Antibody substitutions at the surface of a bacterial nuclease-domain protein

The target was a bacterial protein annotated as containing a Phage-Barnase-EndoU-ColicinE5/D-RelE like nuclease 2 domain; the sequence used may be just one domain of it. Its site combined several strands, their adjoining loops and part of a helix.

Target sequence: MDTVISVDGVPIRLTEERWFHIVENLDDMAGHYDDVLETVADPDLVLPGYRGSLIAVRNYGRKRYLFAIYRQVSCDDGFVITAYFDSKINRKRAIWKKT

Starting antibody Fv: VH: EVQLVESGGGLVQPGGSLRLSCAASGFTLSNYRMHWVRQAPGKGLEWVASILSKYNLTSYADSVKGRFTISADTSKNTAYLQMNSLRAEDTAVYYCARSSVKRDRRGIVYLVGLDYWGQGTLVTVSS VL: DIQMTQSPSSLSASVGDRVTITCRASQSIDNNLAWYQQKPGKAPKLLIYSASILQSGVPSRFSGSRSGTDFTLTISSLQPEDFATYYCQQYLGGPYTFGQGTKVEIK

Modelled complex:
């Protein structure tokens, strides 16, 4: 299990269980464990997600954006829910942007 | 100019309640994590609670969980500490403080300590 | 919870002395450690964050260092205004624990 700090200063855990479920359900995520952590820690932007979750988005080139969906539970805890690549992004929904 | 001004301290009996305020100026409170830190007379510093009001995220020390509630009113740029079921061991000067995040050269966010503190407000819990 | 063991609890020193205060974390906190100075009747003041980074406006005679989970605050040449109580604090995550403090007194 590894932990990174979100743009809000909240520790976000990526557990082995969550990583296993991500790669089991999304074959193209295999090999990108560190990219998920990097995306949460250093996104290009953050979008609002479903039911209060947050979506960290980072450009990995060739119209491949990594979307890391996470939840902040308290000032001191959060966790990655899932992650995927997509080519489309709605920048107008961003609630945080890298300057 | 960043300033934090606590108020609402006073004398209260055990089992009583008190609400502390922390009025912030010189910055937008919802962009920072706010904390309450207390210091019993002649003793060291003890973290009490934190809030990130942008997302209404909180955290509490075990010694105060279930009795204290941290909150914020962003329209007044003010944080609060509601203290219920007060005990003699809650007697302390209560400080509010601010912390922030910084970004390194690579843009990765890291935490910094409590960079601004108020003057403190005394809470005395005594019969 | 992460415990911070600070030593010594107090020390006596003269102006010009080199003073060293230590904190040990009960587990890895990386560089998520701050040092504070507090004078009687006053709020604490941030001296050092990220283990070794000097806060703006703090004199260069203050420095911080880390070796694993051991952290050190050093005052290279103690000045009259440095007689105070010093606290370390970990801020990796809650509870944000402080060391018990080190009182630096005039010898």
């Amino acid at each position: 299990m590894d932990t990174v700090i979100s743009v809000d200063g909240v520790p976000i855990r990526l557990t082995e269980e969550r990583w296993f479920h991500i790669v089991e359900n999304l074959d193209d995520m295999a090999g990108h464990y560190d990219d998920v952590l990097e995306t949460v820690a250093d996104p290009d932007l953050v979008l609002p997600g479903y039911r209060g979750s947050l979506i960290a988005v980072r450009n990995y080139g060739r119209k491949r954006y990594l979307f890391a969906i996470y939840r902040q539970v308290s000032c001191d805890d959060g966790f990655v829910i899932t992650a995927y690549f997509d080519s489309k992004i709605n920048r107008k929904r961003a609630i945080w942007k890298k300057t | 100019e960043v300033q934090l001004v606590e108020s609402g301290g006073g004398l209260v009996q055990p089992g009583g309640s008190l609400r502390l305020s922390c009025a912030a100026s010189g910055f937008t409170l919802s962009n920072y994590r706010m904390h309450w830190v207390r210091q019993a007379p002649g003793k060291g510093l003890e973290w009490v609670a934190s809030i990130l009001s942008k997302y209404n995220l909180t955290s509490y020390a075990d010694s105060v969980k279930g009795r204290f509630t941290i909150s914020a009113d962003t329209s007044k740029n003010t944080a609060y500490l509601q203290m219920n079921s007060l005990r003699a061991e809650d007697t302390a000067v209560y400080y509010c403080a601010r912390s922030s995040v910084k970004r390194d050269r690579r843009g990765i966010v890291y935490l910094v300590g409590l960079d601004y503190w108020g003057q403190g407000t005394l809470v005395t819990v005594s019969s | 919870d992460i415990q911070m063991t600070q030593s010594p609890s107090s020390l006596s020193a003269s102006v010009g002395d080199r003073v060293t205060i230590t904190c040990r974390a009960s587990q890895s906190i990386d560089n998520n450690l701050a040092w504070y100075q507090q004078k009687p009747g006053k709020a604490p003041k941030l001296l050092i964050y990220s283990a070794s980074i000097l806060q703006s406006g703090v004199p260069s005679r203050f420095s911080g260092s880390r070796s694993g989970t051991d952290f050190t605050l050093t005052i290279s040449s103690l000045q009259p205004e440095d007689f105070a109580t010093y606290y370390c604090q970990q801020y990796l995550g809650g509870p944000y624990t402080f060391g018990q403090g080190t009182k630096v007194e005039i010898k």

The prefixes H: and L: mark the antibody's heavy and light chains, and target residues have no prefix. Numbering is sequential along each chain and follows no antibody scheme. Binding was never measured, so every structure and outcome here is a model's prediction.

In the starting design, CDR-H1 and CDR-H2 met the target loops bearing D8 and G9, and C75 and D76. CDR-H3 reached V7, G9, D42, W96 and K98, while L:G94 and L:Y96 of CDR-L3 hydrogen-bonded to D76. Each step was made on the best design so far and compared with it.

1. H:S59M, in CDR-H2, reduced predicted binding and was discarded. Serine had hydrogen-bonded to D76, whereas methionine lay against C75 and D76. The backbone bond from H:T58 to C75 and the contact of H:V109 with V7 also disappeared. In this setting, the added packing apparently did not repay those losses.

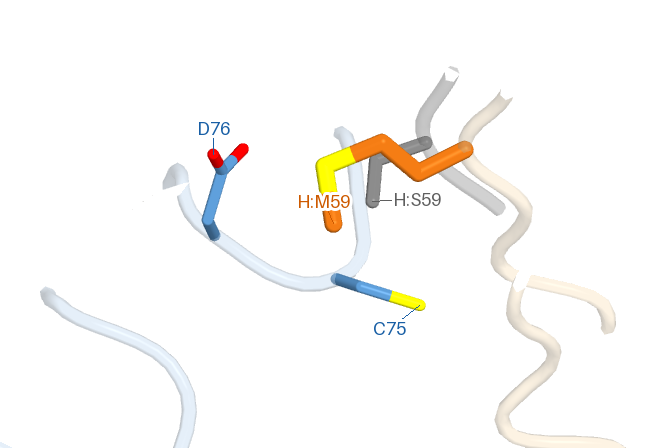
H:S59M beside target C75 and D76, with the old side chain gray, the new one orange and target residues blue. The close-ups each come from a single predicted structure, whose polar contacts are dashed; the description keeps to bonds found in a majority of the models.

2. H:R33Y + H:S59R + H:I108H underperformed in silico and was dropped. In CDR-H1, H:R33 had formed a salt bridge with D76 and hydrogen bonds to the backbone of D8, G9 and C75; of these, tyrosine kept only the bond to D8. H:R59 supplied a new bridge to D76, but histidine at H:108, in CDR-H3, lost isoleucine's contact with D42. The lost bonds may have mattered, although no substitution was tested separately.

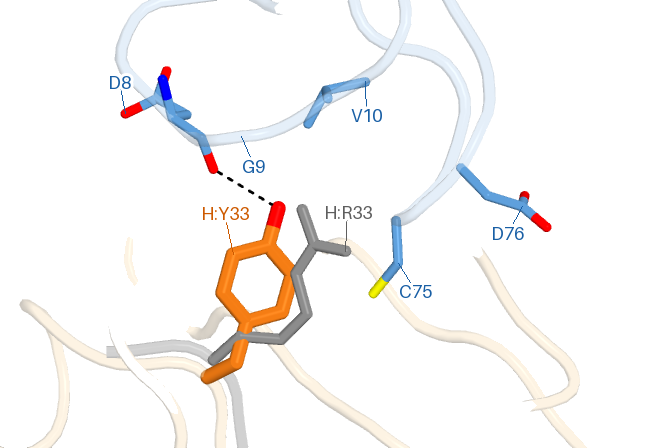
H:R33Y with target D8, G9, V10, C75 and D76.

3. H:G107D, in CDR-H3, made the antibody much less likely to bind, by the model, and was rejected. Glycine had only grazed D42 and K98, and the variant could not be placed reliably. The loop may need glycine's small size or backbone freedom, and an acid near D42 could also be unfavorable.

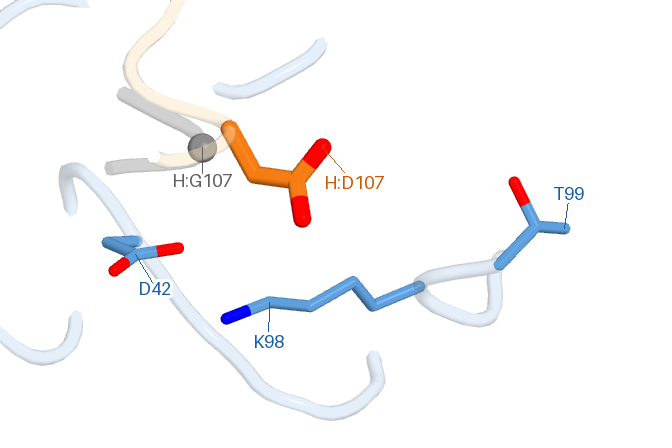
H:G107D with target D42, K98 and T99.

4. H:I51V left predicted binding essentially unchanged, so the starting design stayed in place. Both side chains at this CDR-H2 position made only marginal contact with C75, which probably left little to lose by removing one carbon.

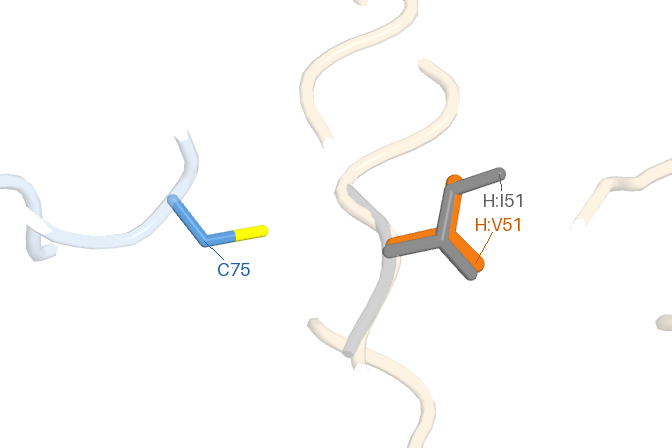
H:I51V with target C75.

5. H:R33Q + H:I108F outperformed the starting design in silico and became the best design so far. Glutamine gave up the D76 salt bridge, but its amide preserved the bonds to the backbone of D8, G9 and C75, suggesting that a positive charge was dispensable here. Phenylalanine rested on E38 and A41 of the helix, whereas isoleucine had met D42. Nearby, H:V109 gained a backbone hydrogen bond with A41, and both it and H:L111 reached I5. Better seating of CDR-H3 is a plausible explanation, but the credit belongs to the pair.

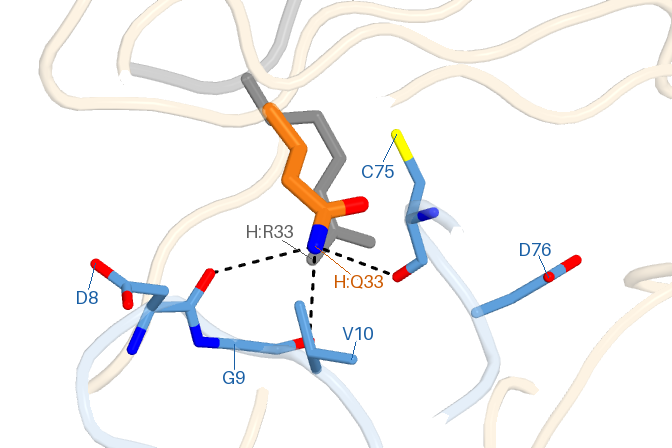
H:R33Q with target D8, G9, V10, C75 and D76.

6. H:L57F + H:S59M + H:V109L improved predicted binding, and all three were carried forward. In CDR-H2, leucine had covered Q72 and S74, and the broader phenylalanine added V73 and C75. Methionine packed against C75 and D76, which serine by now only brushed. In CDR-H3, H:L109 retained I5, V7 and the backbone bond to A41 while losing S6. Elsewhere, H:K54 gained a salt bridge with D8. H:S59M had been unfavorable alone in step 1; here it may have cost less because serine's hydrogen bond was already gone, or its companions may have outweighed it.

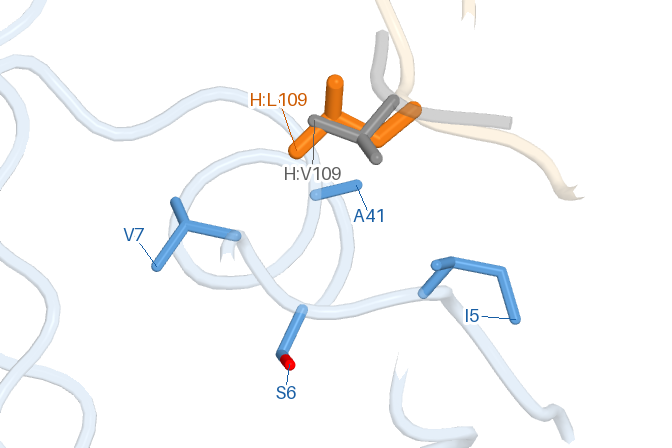
H:V109L with target I5, S6, V7 and A41.

7. H:L52Y + H:L111I sharply reduced predicted binding and was set aside. H:L52, in CDR-H2, had sat at the fringe of D8, V10 and C75, while H:L111, in CDR-H3, lay against I5 and G9. The model found no dependable arrangement for the variant, so crowding by tyrosine or a poor fit of the beta-branched isoleucine remained conjecture.

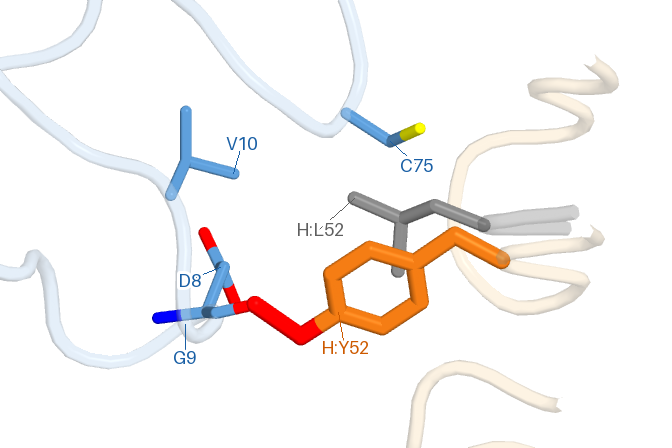
H:L52Y with target D8, G9, V10 and C75.

8. H:I51L performed on a par with the best design so far in silico and was not adopted. Leucine skimmed C75 just as isoleucine had. Together with step 4, this suggested that the position tolerated similar aliphatic side chains.

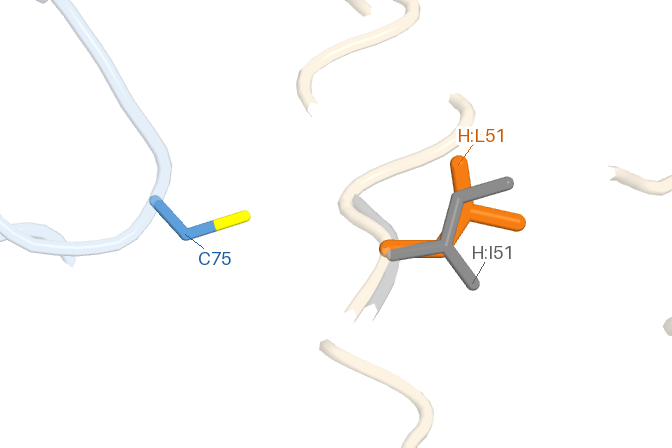
H:I51L with target C75.

9. H:G107D + H:L109A underperformed by a wide margin in silico and was discarded. Aspartate brought a negative charge close to the acidic E38. Alanine, much shorter than leucine, lost the packing against I5 and V7, and the backbone bond to A41 vanished too. New contacts from H:V101 to I5 and H:R103 to A41 did not compensate. Repulsion and lost hydrophobic contact could both have contributed, and H:G107D had already been costly alone.

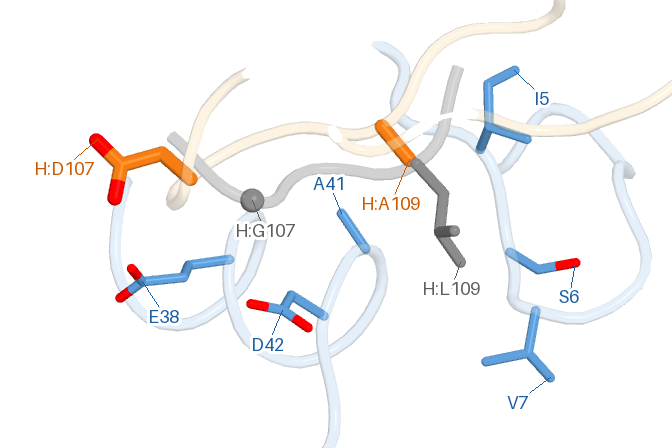
H:G107D + H:L109A with target I5, S6, V7, E38, A41 and D42.

10. With H:L52K + H:T58N, the model judged binding far less likely, and neither was kept. Lysine reached D8 and formed a salt bridge, while asparagine, also in CDR-H2, lost threonine's faint contact with C75. These contacts did not explain the drop. One possibility is that stripping water from the lysine cost more than the bridge returned.

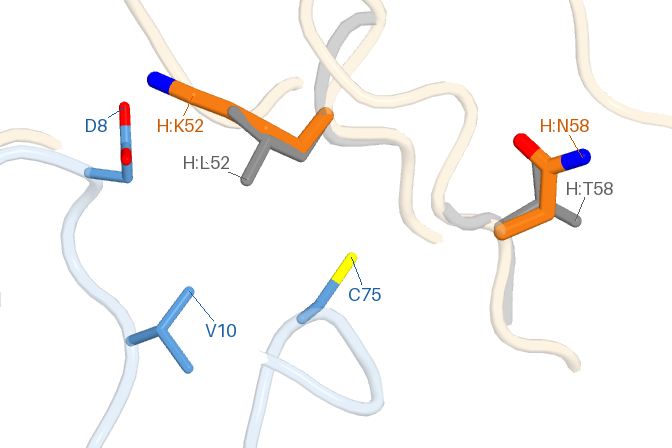
H:L52K + H:T58N with target D8, V10 and C75.

11. H:Y110F, in CDR-H3, improved predicted binding and was retained. The substitution removed only a hydroxyl group, and either ring merely grazed I5. The contacts offered no explanation, though an effect on the loop's own conformation is conceivable.

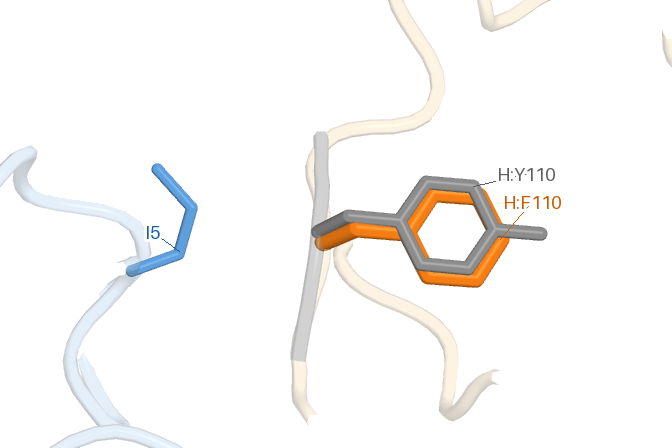
H:Y110F with target I5.

12. H:G107A + H:L109P reduced predicted binding and was not carried forward. Alanine made no lasting contact with the target. Proline still rested on A41 but lost I5, V7 and the backbone bond to A41, consistent with its compact ring and lack of an amide hydrogen. H:R103 also exchanged a salt bridge with D42 for bonds to the backbone of S6 and A41. Both substitutions restrict backbone motion, so either could have reshaped the loop.

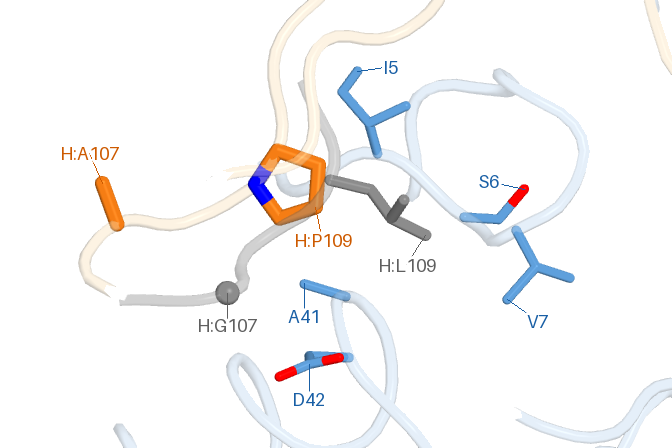
H:G107A + H:L109P with target I5, S6, V7, A41 and D42.

13. H:V101I outperformed the best design so far in silico and replaced it. At this CDR-H3 position, valine had only lightly touched I5 and G9, whereas isoleucine packed against D8 and G9. The extra carbon probably filled a small gap beside the target loop, where G9, having no side chain, allows a close approach.

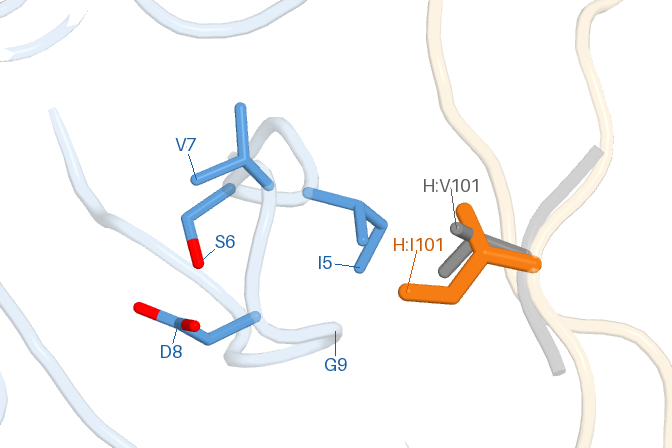
H:V101I with target I5, S6, V7, D8 and G9.

14. H:R103L, in CDR-H3, greatly reduced predicted binding, so arginine stayed. It had formed a salt bridge with D42, despite lying near the positive K98, and leucine held no stable contact at all. This single substitution suggested that arginine's reach and attraction to D42 outweighed any repulsion from K98.

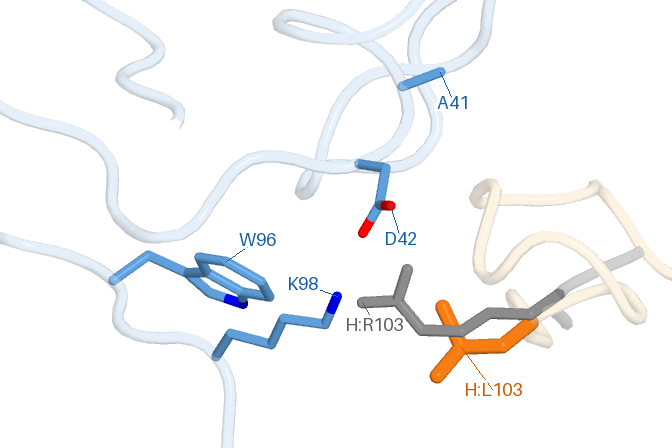
H:R103L with target A41, D42, W96 and K98.

15. H:Q33S + H:I101V + H:F110Y left the design much less likely to bind, by the model, and was rejected. Serine, presumably too short, lost glutamine's bonds to the backbone of G9 and C75. Valine gave up the packing against D8 and G9, and tyrosine remained at the edge of I5. Because the gains of steps 11 and 13 were undone at the same time, the whole decline could not be assigned to serine.

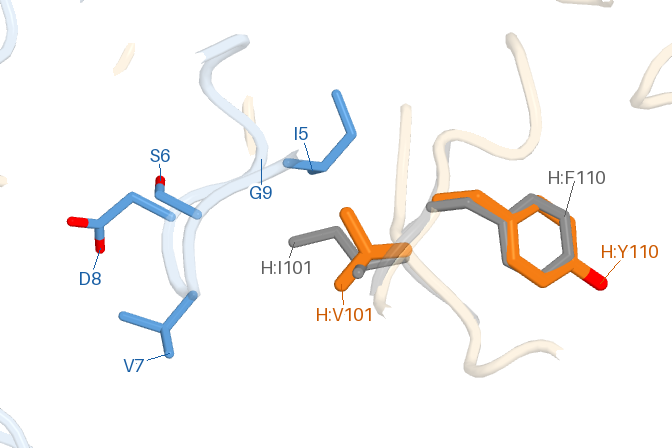
H:I101V + H:F110Y with target I5, S6, V7, D8 and G9.

16. H:L111P underperformed heavily in silico and was dropped. Proline kept leucine's contact with I5 but not with G9. The effect spread: H:Q33 lost its bond to G9, and H:I101 shifted from D8 to V7. Leucine therefore seemed to help hold several antibody residues against this target loop.

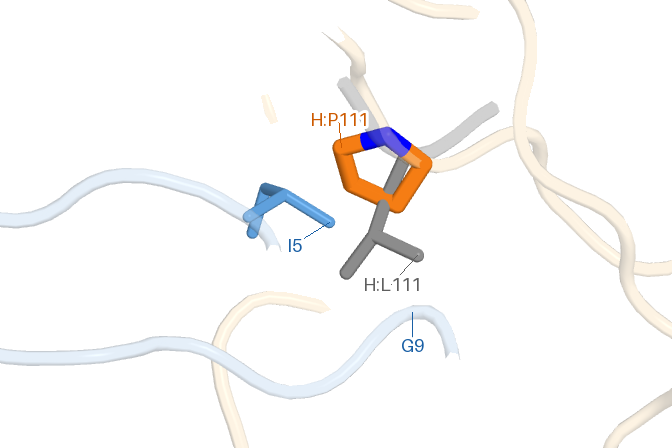
H:L111P with target I5 and G9.

17. H:G107L + H:F108W strongly reduced predicted binding and was discarded. Leucine found no steady partner where glycine had brushed A41 and D42. Tryptophan kept phenylalanine's contacts with V4, E38 and A41 and added L37, so lost packing was no obvious cause. Every earlier variant lacking H:G107 had also underperformed, which pointed toward the leucine, although the larger ring could have contributed.

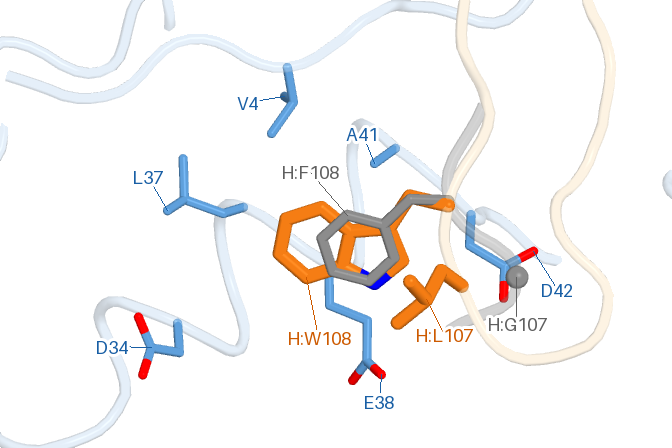
H:G107L + H:F108W with target V4, D34, L37, E38, A41 and D42.

The best design overall came from step 13 and carried H:R33Q + H:L57F + H:S59M + H:V101I + H:I108F + H:V109L + H:Y110F. It far outperformed the starting design in silico, and its interface was predicted with confidence.

Final sequence: VH: EVQLVESGGGLVQPGGSLRLSCAASGFTLSNYQMHWVRQAPGKGLEWVASILSKYNFTMYADSVKGRFTISADTSKNTAYLQMNSLRAEDTAVYYCARSSIKRDRRGFLFLVGLDYWGQGTLVTVSS VL: DIQMTQSPSSLSASVGDRVTITCRASQSIDNNLAWYQQKPGKAPKLLIYSASILQSGVPSRFSGSRSGTDFTLTISSLQPEDFATYYCQQYLGGPYTFGQGTKVEIK

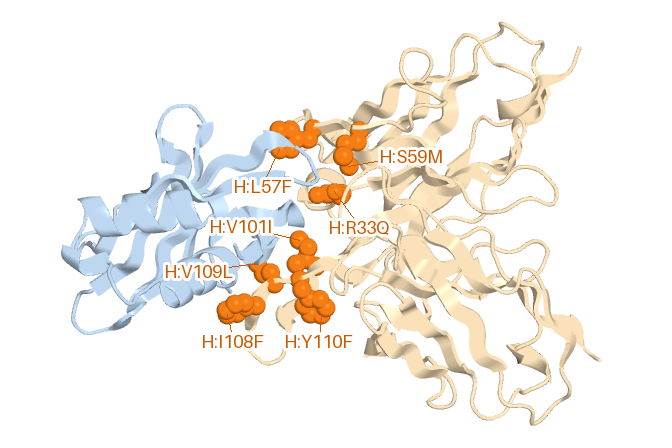
The final complex, with the target pale blue, the antibody pale orange and side chains that differ from the start as orange spheres.

For this target, the predictions favored a largely hydrophobic CDR-H3 with a charged anchor. H:F108 covered V4, E38 and A41; H:L109 lay against I5, V7 and A41 and bonded to the backbone of A41; and the aliphatic H:I101 and H:L111 fitted around G9. H:R103 supplied the salt bridge to D42. Phenylalanine was preferred to tyrosine at H:110, despite making little contact.

Around the D8 and C75 loops, the favored design used a polar side chain long enough to reach the target backbone, H:Q33, while H:K54 and H:Y55 engaged D8 and the backbone of L:G94 bonded to D76. The aromatic H:F57 spanned Q72 to C75 beside H:M59, although these two were favored only as part of a combination.

The predictions argued against replacing H:G107, especially with an acid, against trading H:R103 for leucine, and against proline at H:111. With less certainty, since the substitutions came in groups, they also disfavored alanine or proline at H:109, serine or tyrosine at H:33, and tyrosine or lysine at H:52.